The target was the TNase-like domain of human Staphylococcal nuclease domain-containing protein 1.

Target sequence: KPVNAIIEHVRDGSVVRALLLPDYYLVTVMLSGIKCPTFRREADGSETPEPFAAEAKFFTESRLLQRDVQIILESCHNQNILGTILHPNGNITELLLKEGFARCVDWSIAVYTRGAEKLRAAERFAKERRLRIWRD

Starting binder: SKIEELEERYRKYVEKEDKENEGEEGSKENFEALKKFIKKNPGADQEEYRKLFKKYPLRKKFKSKEAAEKYLEKRRKKTEEYLEEYRRLEKEQ

Folding the sequences together gives this model.
């Protein structure tokens, strides 16, 4: 069953920091089954975005940042939660794929509980249309 | 770009407001307990998770519910400013 949460910070399109309610535990949540372009931390502490990293991050921020959501806890990896975030406006995991902001990743798609084939189909939709990360 | 500059300013604001996550290394055992619980109890509800977290607490940043709510109110205001500026910059493109 989903857990109530507030999205406190978005690190990239597929990785957020959430406060699990009612006790306000602070956790990092990675969206199960996908990976968005991210920001590479340089030795001097600055960050270099991969192509479309900022746009993917904003896609998630504009929908989830500071919002009350429900999170399906699906597994854990290196002290991060693997999960699916539920909001009335849809499943951000599928939306990120369909918009061309994310790739499916094999190492975590096995724990995704809402139909891995739907993620693969959303990814194919974006690939066929050469959207964003698929433009070249 | 101007959007990248905006994101950098917001990131620095977030980092300044946040101390580094103390005790994250001490949470490894509790995340393993959570992982095992999820696997064993796929239908667990929110109350069952709450009971688990009493035994195996995750990181808490705030001393009280009131402190968390005050922090969130401040962050929401900054978030609104950031998102509004981001949308404005997108329109200029």
């Amino acid at each position: 069953k989903p857990v109530n949460a507030i999205i406190e910070h978005v690190r990239d399109g597929s990785v957020v920091r959430a406060l699990l309610l009612p006790d306000y535990y602070l956790v990092t949540v990675m969206l199960s089954g996908i990976k968005c372009p991210t920001f590479r931390r340089e030795a001097d502490g600055s960050e270099t975005p991969e192509p479309f990293a900022a746009e993917a991050k904003f896609f998630t921020e504009s929908r989830l940042l500071q919002r009350d959501v429900q999170i399906i806890l699906e597994s854990c990896h290196n002290q991060n939660i693997l999960g699916t975030i539920l909001h009335p406006n849809g499943n951000i995991t599928e939306l990120l794929l369909k918009e061309g902001f994310a790739r499916c990743v094999d190492w975590s798609i096995a724990v995704y509980t809402r139909g891995a084939e739907k993620l693969r189909a959303a990814e194919r939709f974006a690939k066929e249309r050469r959207l964003r990360i698929w433009r070249d | 770009s101007k959007i990248e500059e905006l994101e950098e300013r917001y990131r620095k604001y977030v980092e300044k407001e946040d101390k580094e996550n103390e005790g994250e290394e001490g949470s490894k055992e509790n995340f393993e307990a959570l992982k095992k619980f999820i696997k064993k109890n796929p239908g667990a509800d929110q109350e069952e998770y709450r009971k688990l977290f009493k035994k195996y607490p995750l990181r808490k940043k705030f001393k009280s519910k009131e402190a968390a709510e005050k922090y969130l109110e401040k962050r929401r205001k900054k978030t609104e400013e950031y998102l509004e500026e981001y949308r404005r910059l997108e329109k200029e493109q």

All structures and binding effects described here were predicted by a model, and none was measured in a laboratory.

The first design carried D18→R, L83→F and Y86→R, and the modelled interaction got slightly stronger. On binder helix 4, F83 kept leucine's contacts with target F58 and E61 and also reached S62, plausibly because the ring is broader. R86 still lay against target F58 but lost tyrosine's hydrogen bond to the A54 backbone. In helix 1, position 18 shed both a salt bridge to target R17 and a like-charge encounter with E8. This design became the incumbent.

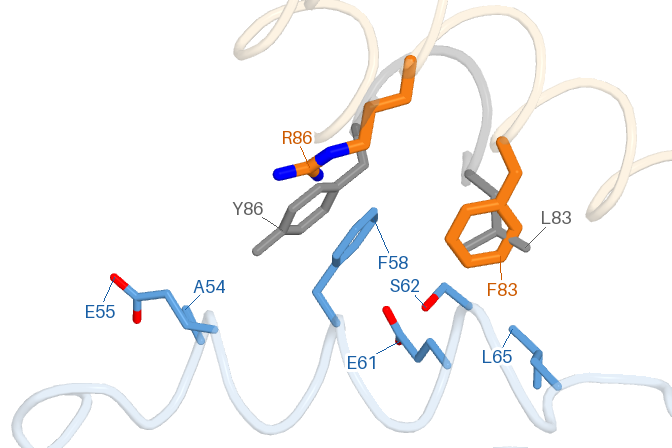
L83→F and Y86→R near target A54, F58, E61 and S62, with old side chains gray, new ones orange and target residues blue. Each close-up shows one of several predicted models, with close polar atoms joined by dashes; the discussion ignores those that don't recur across predictions.

Next came N21→D, F31→Y and F83→Q, which the calculation disfavored. D21 gained a salt bridge to target R17, but Y31, in helix 2, lost target C76. Q83 exchanged the ring's packing for a hydrogen bond to the target's E61 backbone, suggesting that this patch preferred nonpolar bulk.

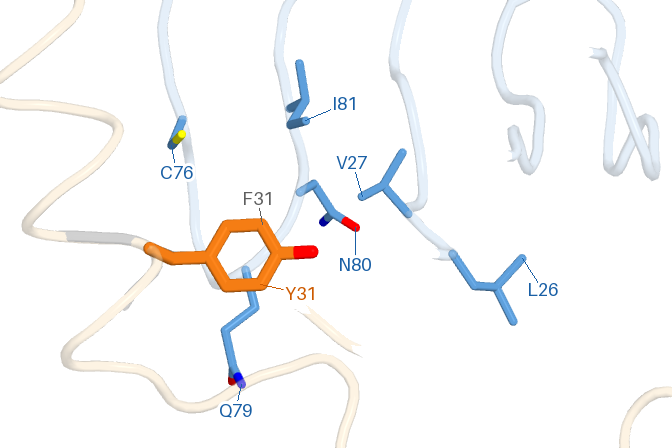
F31→Y beside target C76 and Q79.

With I38→L, A44→G and T79→I, the modelled interaction became far weaker. L38 and I79 kept the same partners, while loop residue G44 lost its backbone hydrogen bond to target K1, and nearby binder Q46 let go of target V3 and N4. Glycine may have loosened the approach to helix 3, though no mutation was tested alone.

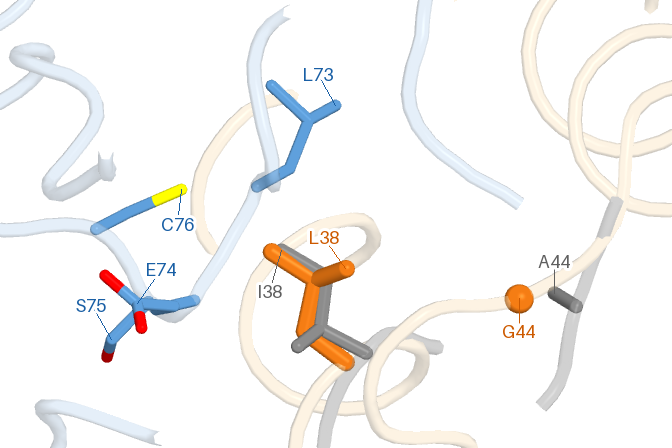
I38→L and A44→G, with target L73, E74, S75 and C76.

The combination of I38→V, F53→M, F62→W and R76→S was disfavored by the calculation. In helix 3, F53 had rested against target L20 and Y25, whereas methionine met D23 instead. The short S76 lost arginine's salt bridge to target D68 and its hydrogen bond to the Q66 backbone. The whole binder also moved, making blame hard to assign.

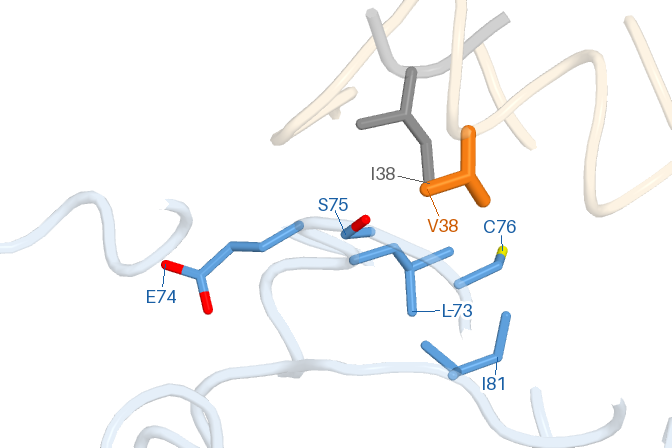
I38→V against target L73, E74, S75 and C76.

E25→P, F31→M and R59→E left the modelled interaction about as strong, and the incumbent stayed. In the loop after helix 3, E59 turned a like-charge pairing with target R17 into a salt bridge and kept its backbone hydrogen bond to L26. P25, however, gave up its own position's bridge to that arginine, so the effects may have cancelled. M31 kept phenylalanine's partners.

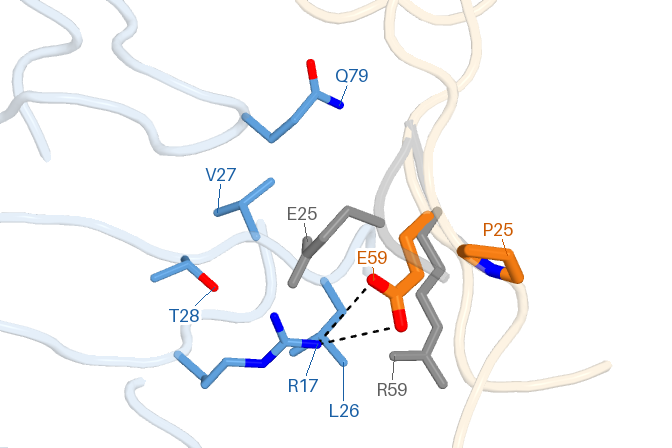
R59→E and E25→P around target R17, L26 and T28.

Another design joined F31→M and R59→E with R75→A. The calculation had no clear preference, and nothing was kept. The binder settled differently, with M31 leaving target C76 and Q79 and E59 leaving target L26. A75, in helix 4, lost arginine's bonds to target E8. The contacts did not explain why these losses cost so little.

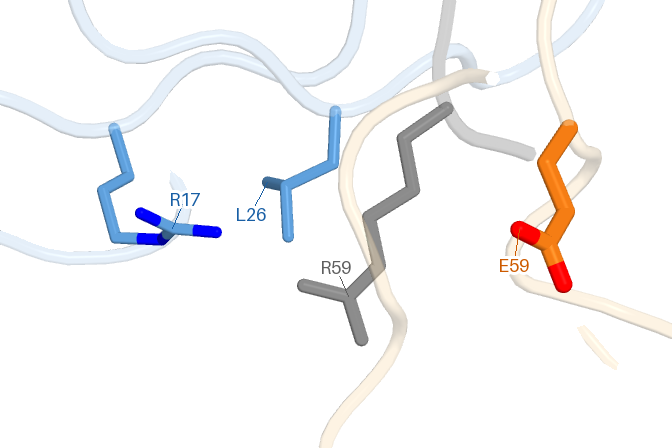
R59→E near target R17 and L26.

When E7→D accompanied F31→M and R59→E, predicted binding was again essentially unchanged, and the incumbent held. Neither acid at binder position 7 had a lasting partner, and M31 and E59 only grazed target V27 and Y25. The bridge from E59 to target R17 was therefore not a dependable feature.

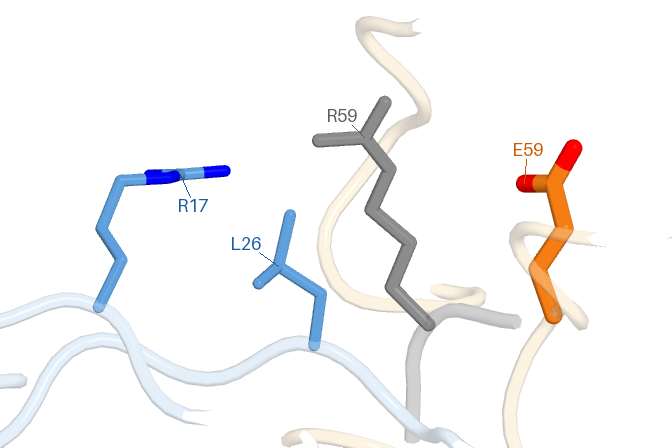
R59→E, shown with target R17 and L26.

Y10→F, F31→M, E48→D and E69→Q made the modelled interaction slightly stronger. Without its hydroxyl, the ring at position 10 in helix 1 settled onto target L65, a natural nonpolar match. Q69, in helix 4, formed a hydrogen bond to target Y24. M31 retained target C76 and Q79, and D48 had no stable contact, so F10 and Q69 seemed the likelier contributors. All four mutations passed into the new incumbent.

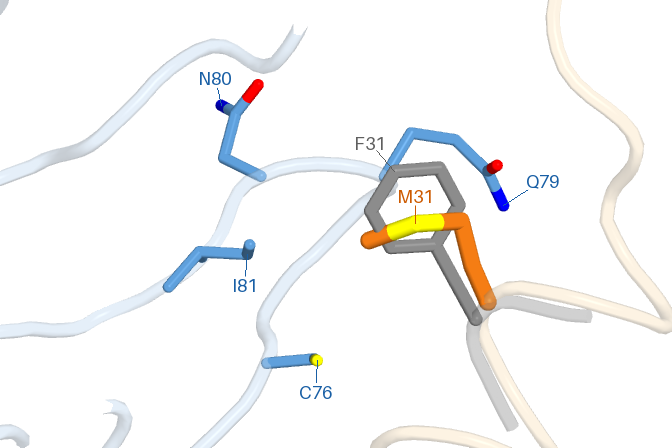
F31→M beside target C76, Q79, N80 and I81.

Then came L34→W, K35→T and K60→I, strongly disfavored by the calculation. In helix 2, L34 had fitted against target C76 and I81, but tryptophan lay on L20 instead. T35 and I60 kept their predecessors' partners. Perhaps the bulky indole disturbed the helix's seating, since binder M31 also lost target C76, and binder Q46 lost contacts with target N4.

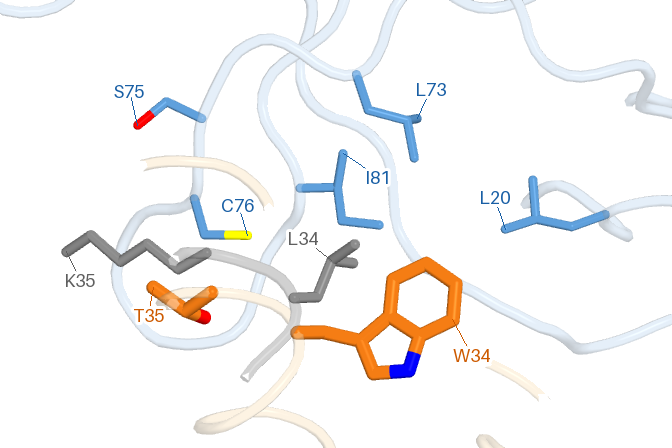
L34→W and K35→T among target L20, C76 and I81.

For E22→Q, L34→I and K35→I, the modelled interaction was much weaker. I35 touched target C76 and Q79, but Q22 and I34 had no lasting partners, and binder M31 came away from its site. Isoleucine is as nonpolar as leucine but branches nearer the backbone, so shape may have mattered at position 34.

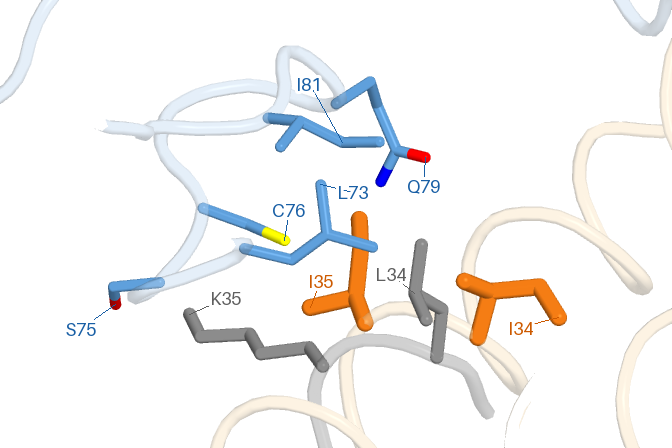
K35→I and L34→I near target C76, Q79 and I81.

A design with S27→N, A44→G, T79→I and R86→Y was neither favored nor disfavored by the calculation, and was set aside. The binder shifted, yet I79 still met target L65 and Q66, and Y86 still met target F58. N27 and G44 made little or no contact. G44 and I79 had appeared in a far poorer design earlier, so they were evidently not harmful in every setting.

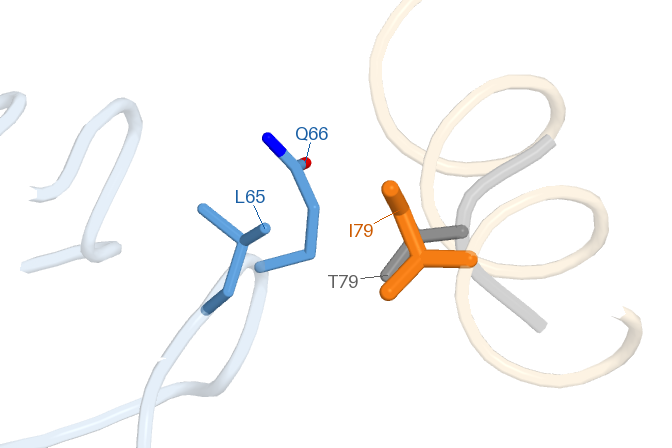
T79→I against target L65 and Q66.

R18→L, M31→F, I38→L and R86→Y made little difference to the modelled interaction, leaving the incumbent in place. L18 stayed on target H9 while removing a positive charge near R17. In helix 2, F31 lost target C76 and L38 lost target E74, while Y86 in helix 4 kept target F58. Reduced repulsion may have offset the thinner packing.

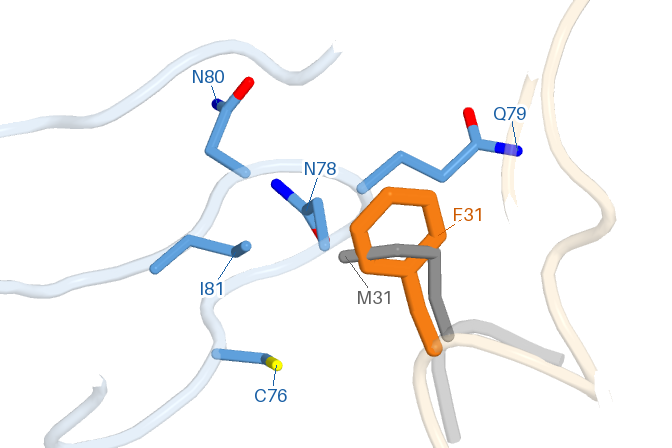
M31→F beside target C76 and Q79.

With K61→P, R75→A and E84→K, the modelled interaction got stronger. Binder positions 61 and 75 both surrendered salt bridges to target E8. In return, P61 laid its ring against target L19 and L26, and may also have stiffened its loop. A75 still touched target Q66, K84 had no stable partner, and binder R11 and R50 gained bridges to target E61 and D23. Proline was a plausible source of the gain, though it was not isolated. This became the incumbent.

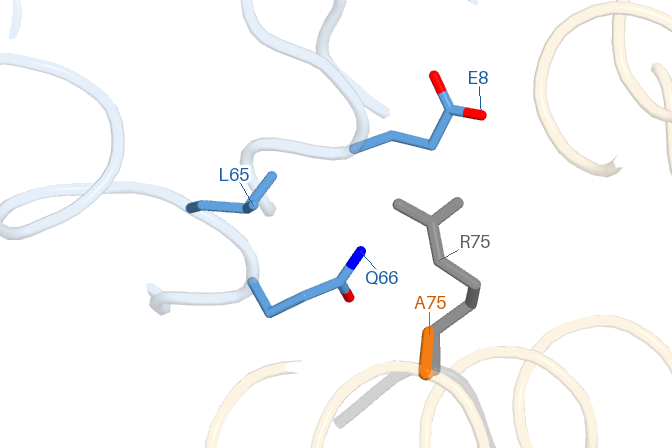
R75→A near target E8, L65 and Q66.

The set L34→I, L58→R and R86→I weakened the modelled interaction. Loop residue R58 left target Y25 for V27 and a hydrogen bond to Q79. I34 scarcely reached target C76 and I81, echoing the earlier isoleucine there, and I86 only brushed target F58. The new contacts apparently could not repay the lost packing.

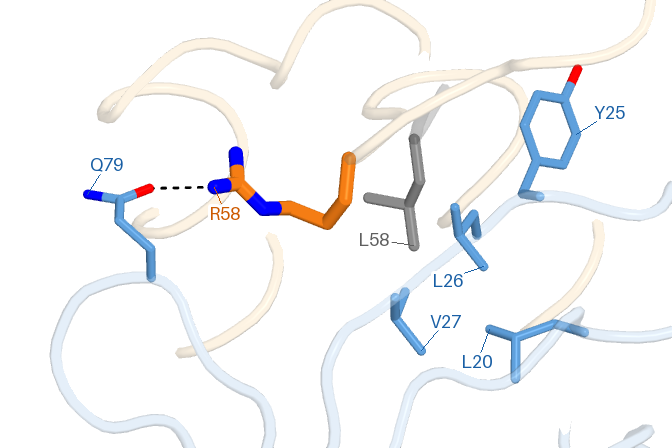
L58→R among target Y25, V27 and Q79.

E17→R, F62→L, K65→N and Y71→H were together disfavored by the calculation. R17 of the binder gained a salt bridge to target E8, and N65 a hydrogen bond to target D23. But the smaller L62 in the loop lost target L19, and H71 in helix 4 lost target E8. The packing of the original rings may have been worth more than polar bonds that must compete with water.

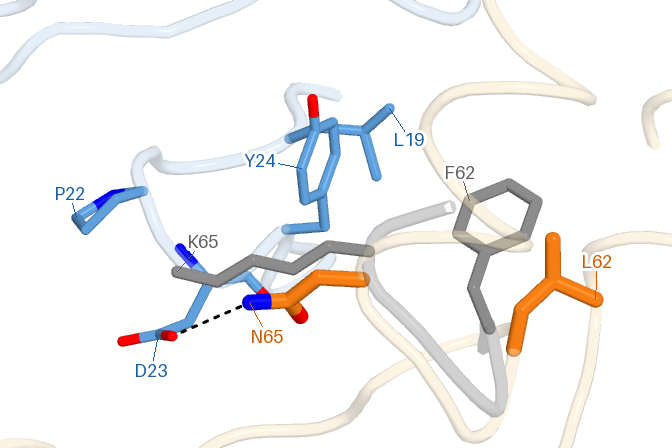
K65→N and F62→L near target L19, D23 and Y24.

Under I38→W, Q46→E and R59→W, the modelled interaction grew far weaker. W38 spread over target L73, S75, C76 and I81, and W59 kept the backbone bond to target L26. The conspicuous loss was in helix 3, where Q46 had hydrogen-bonded to target N4 and the backbones of N4 and L21. Glutamate lacks the amide's hydrogen donor, which could explain why that network vanished, although the tryptophans may have shared the blame.

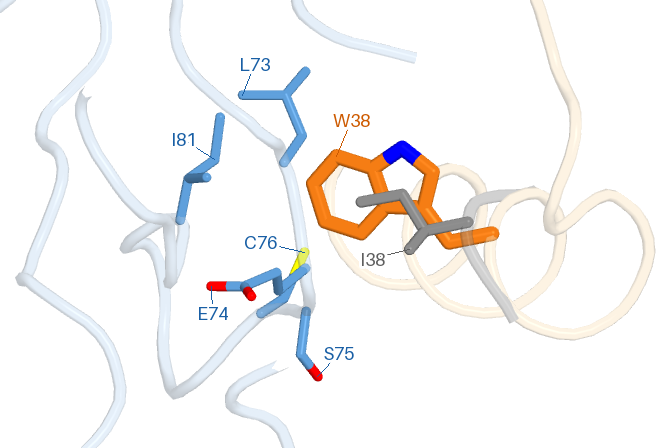
I38→W against target L73, S75, C76 and I81.

The surviving incumbent was the best design overall, with a modelled interaction far stronger than at the start and a confidently predicted interface. It carried Y10→F, D18→R, F31→M, E48→D, K61→P, E69→Q, R75→A, L83→F, E84→K and Y86→R.

Final binder: SKIEELEERFRKYVEKERKENEGEEGSKENMEALKKFIKKNPGADQEDYRKLFKKYPLRKPFKSKEAAQKYLEKARKKTEEYFKERRRLEKEQ

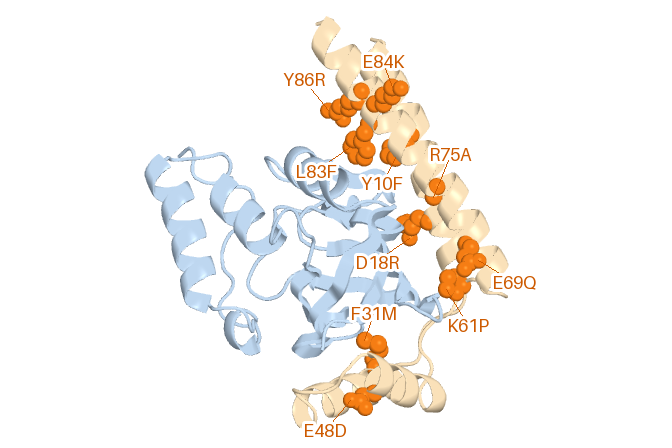
The final complex, with the target pale blue, the binder pale orange and side chains changed from the start as orange spheres.

So what did this target want? Mutations always came in groups, so the lessons were inferences, but the predictions favored well-fitted nonpolar packing across several patches. On binder helix 2, that meant leucine at 34 against target C76 and I81, and isoleucine at 38 over target L73 to S75, with methionine or phenylalanine acceptable at 31. In the middle, binder F53, L58, P61 and F62 covered target L19, L20, Y25 and L26. Phenylalanines at binder positions 10 and 83 suited target L65 and the F58 patch, with arginine or tyrosine at 86 long enough to reach target F58.

The favored designs also kept polar anchors: an amide at binder 46 for target N4, arginine at 76 for target Q66 and D68, and the backbone of 59 paired with target L26. The calculation disfavored designs with tryptophan or isoleucine at 34, an acid at 46, arginine at 58, or no aromatic ring at 53 or 62, as well as the one with glutamine at 83. Extra salt bridges to target E8 or R17 brought no reliable predicted gain, especially when packing was lost alongside them.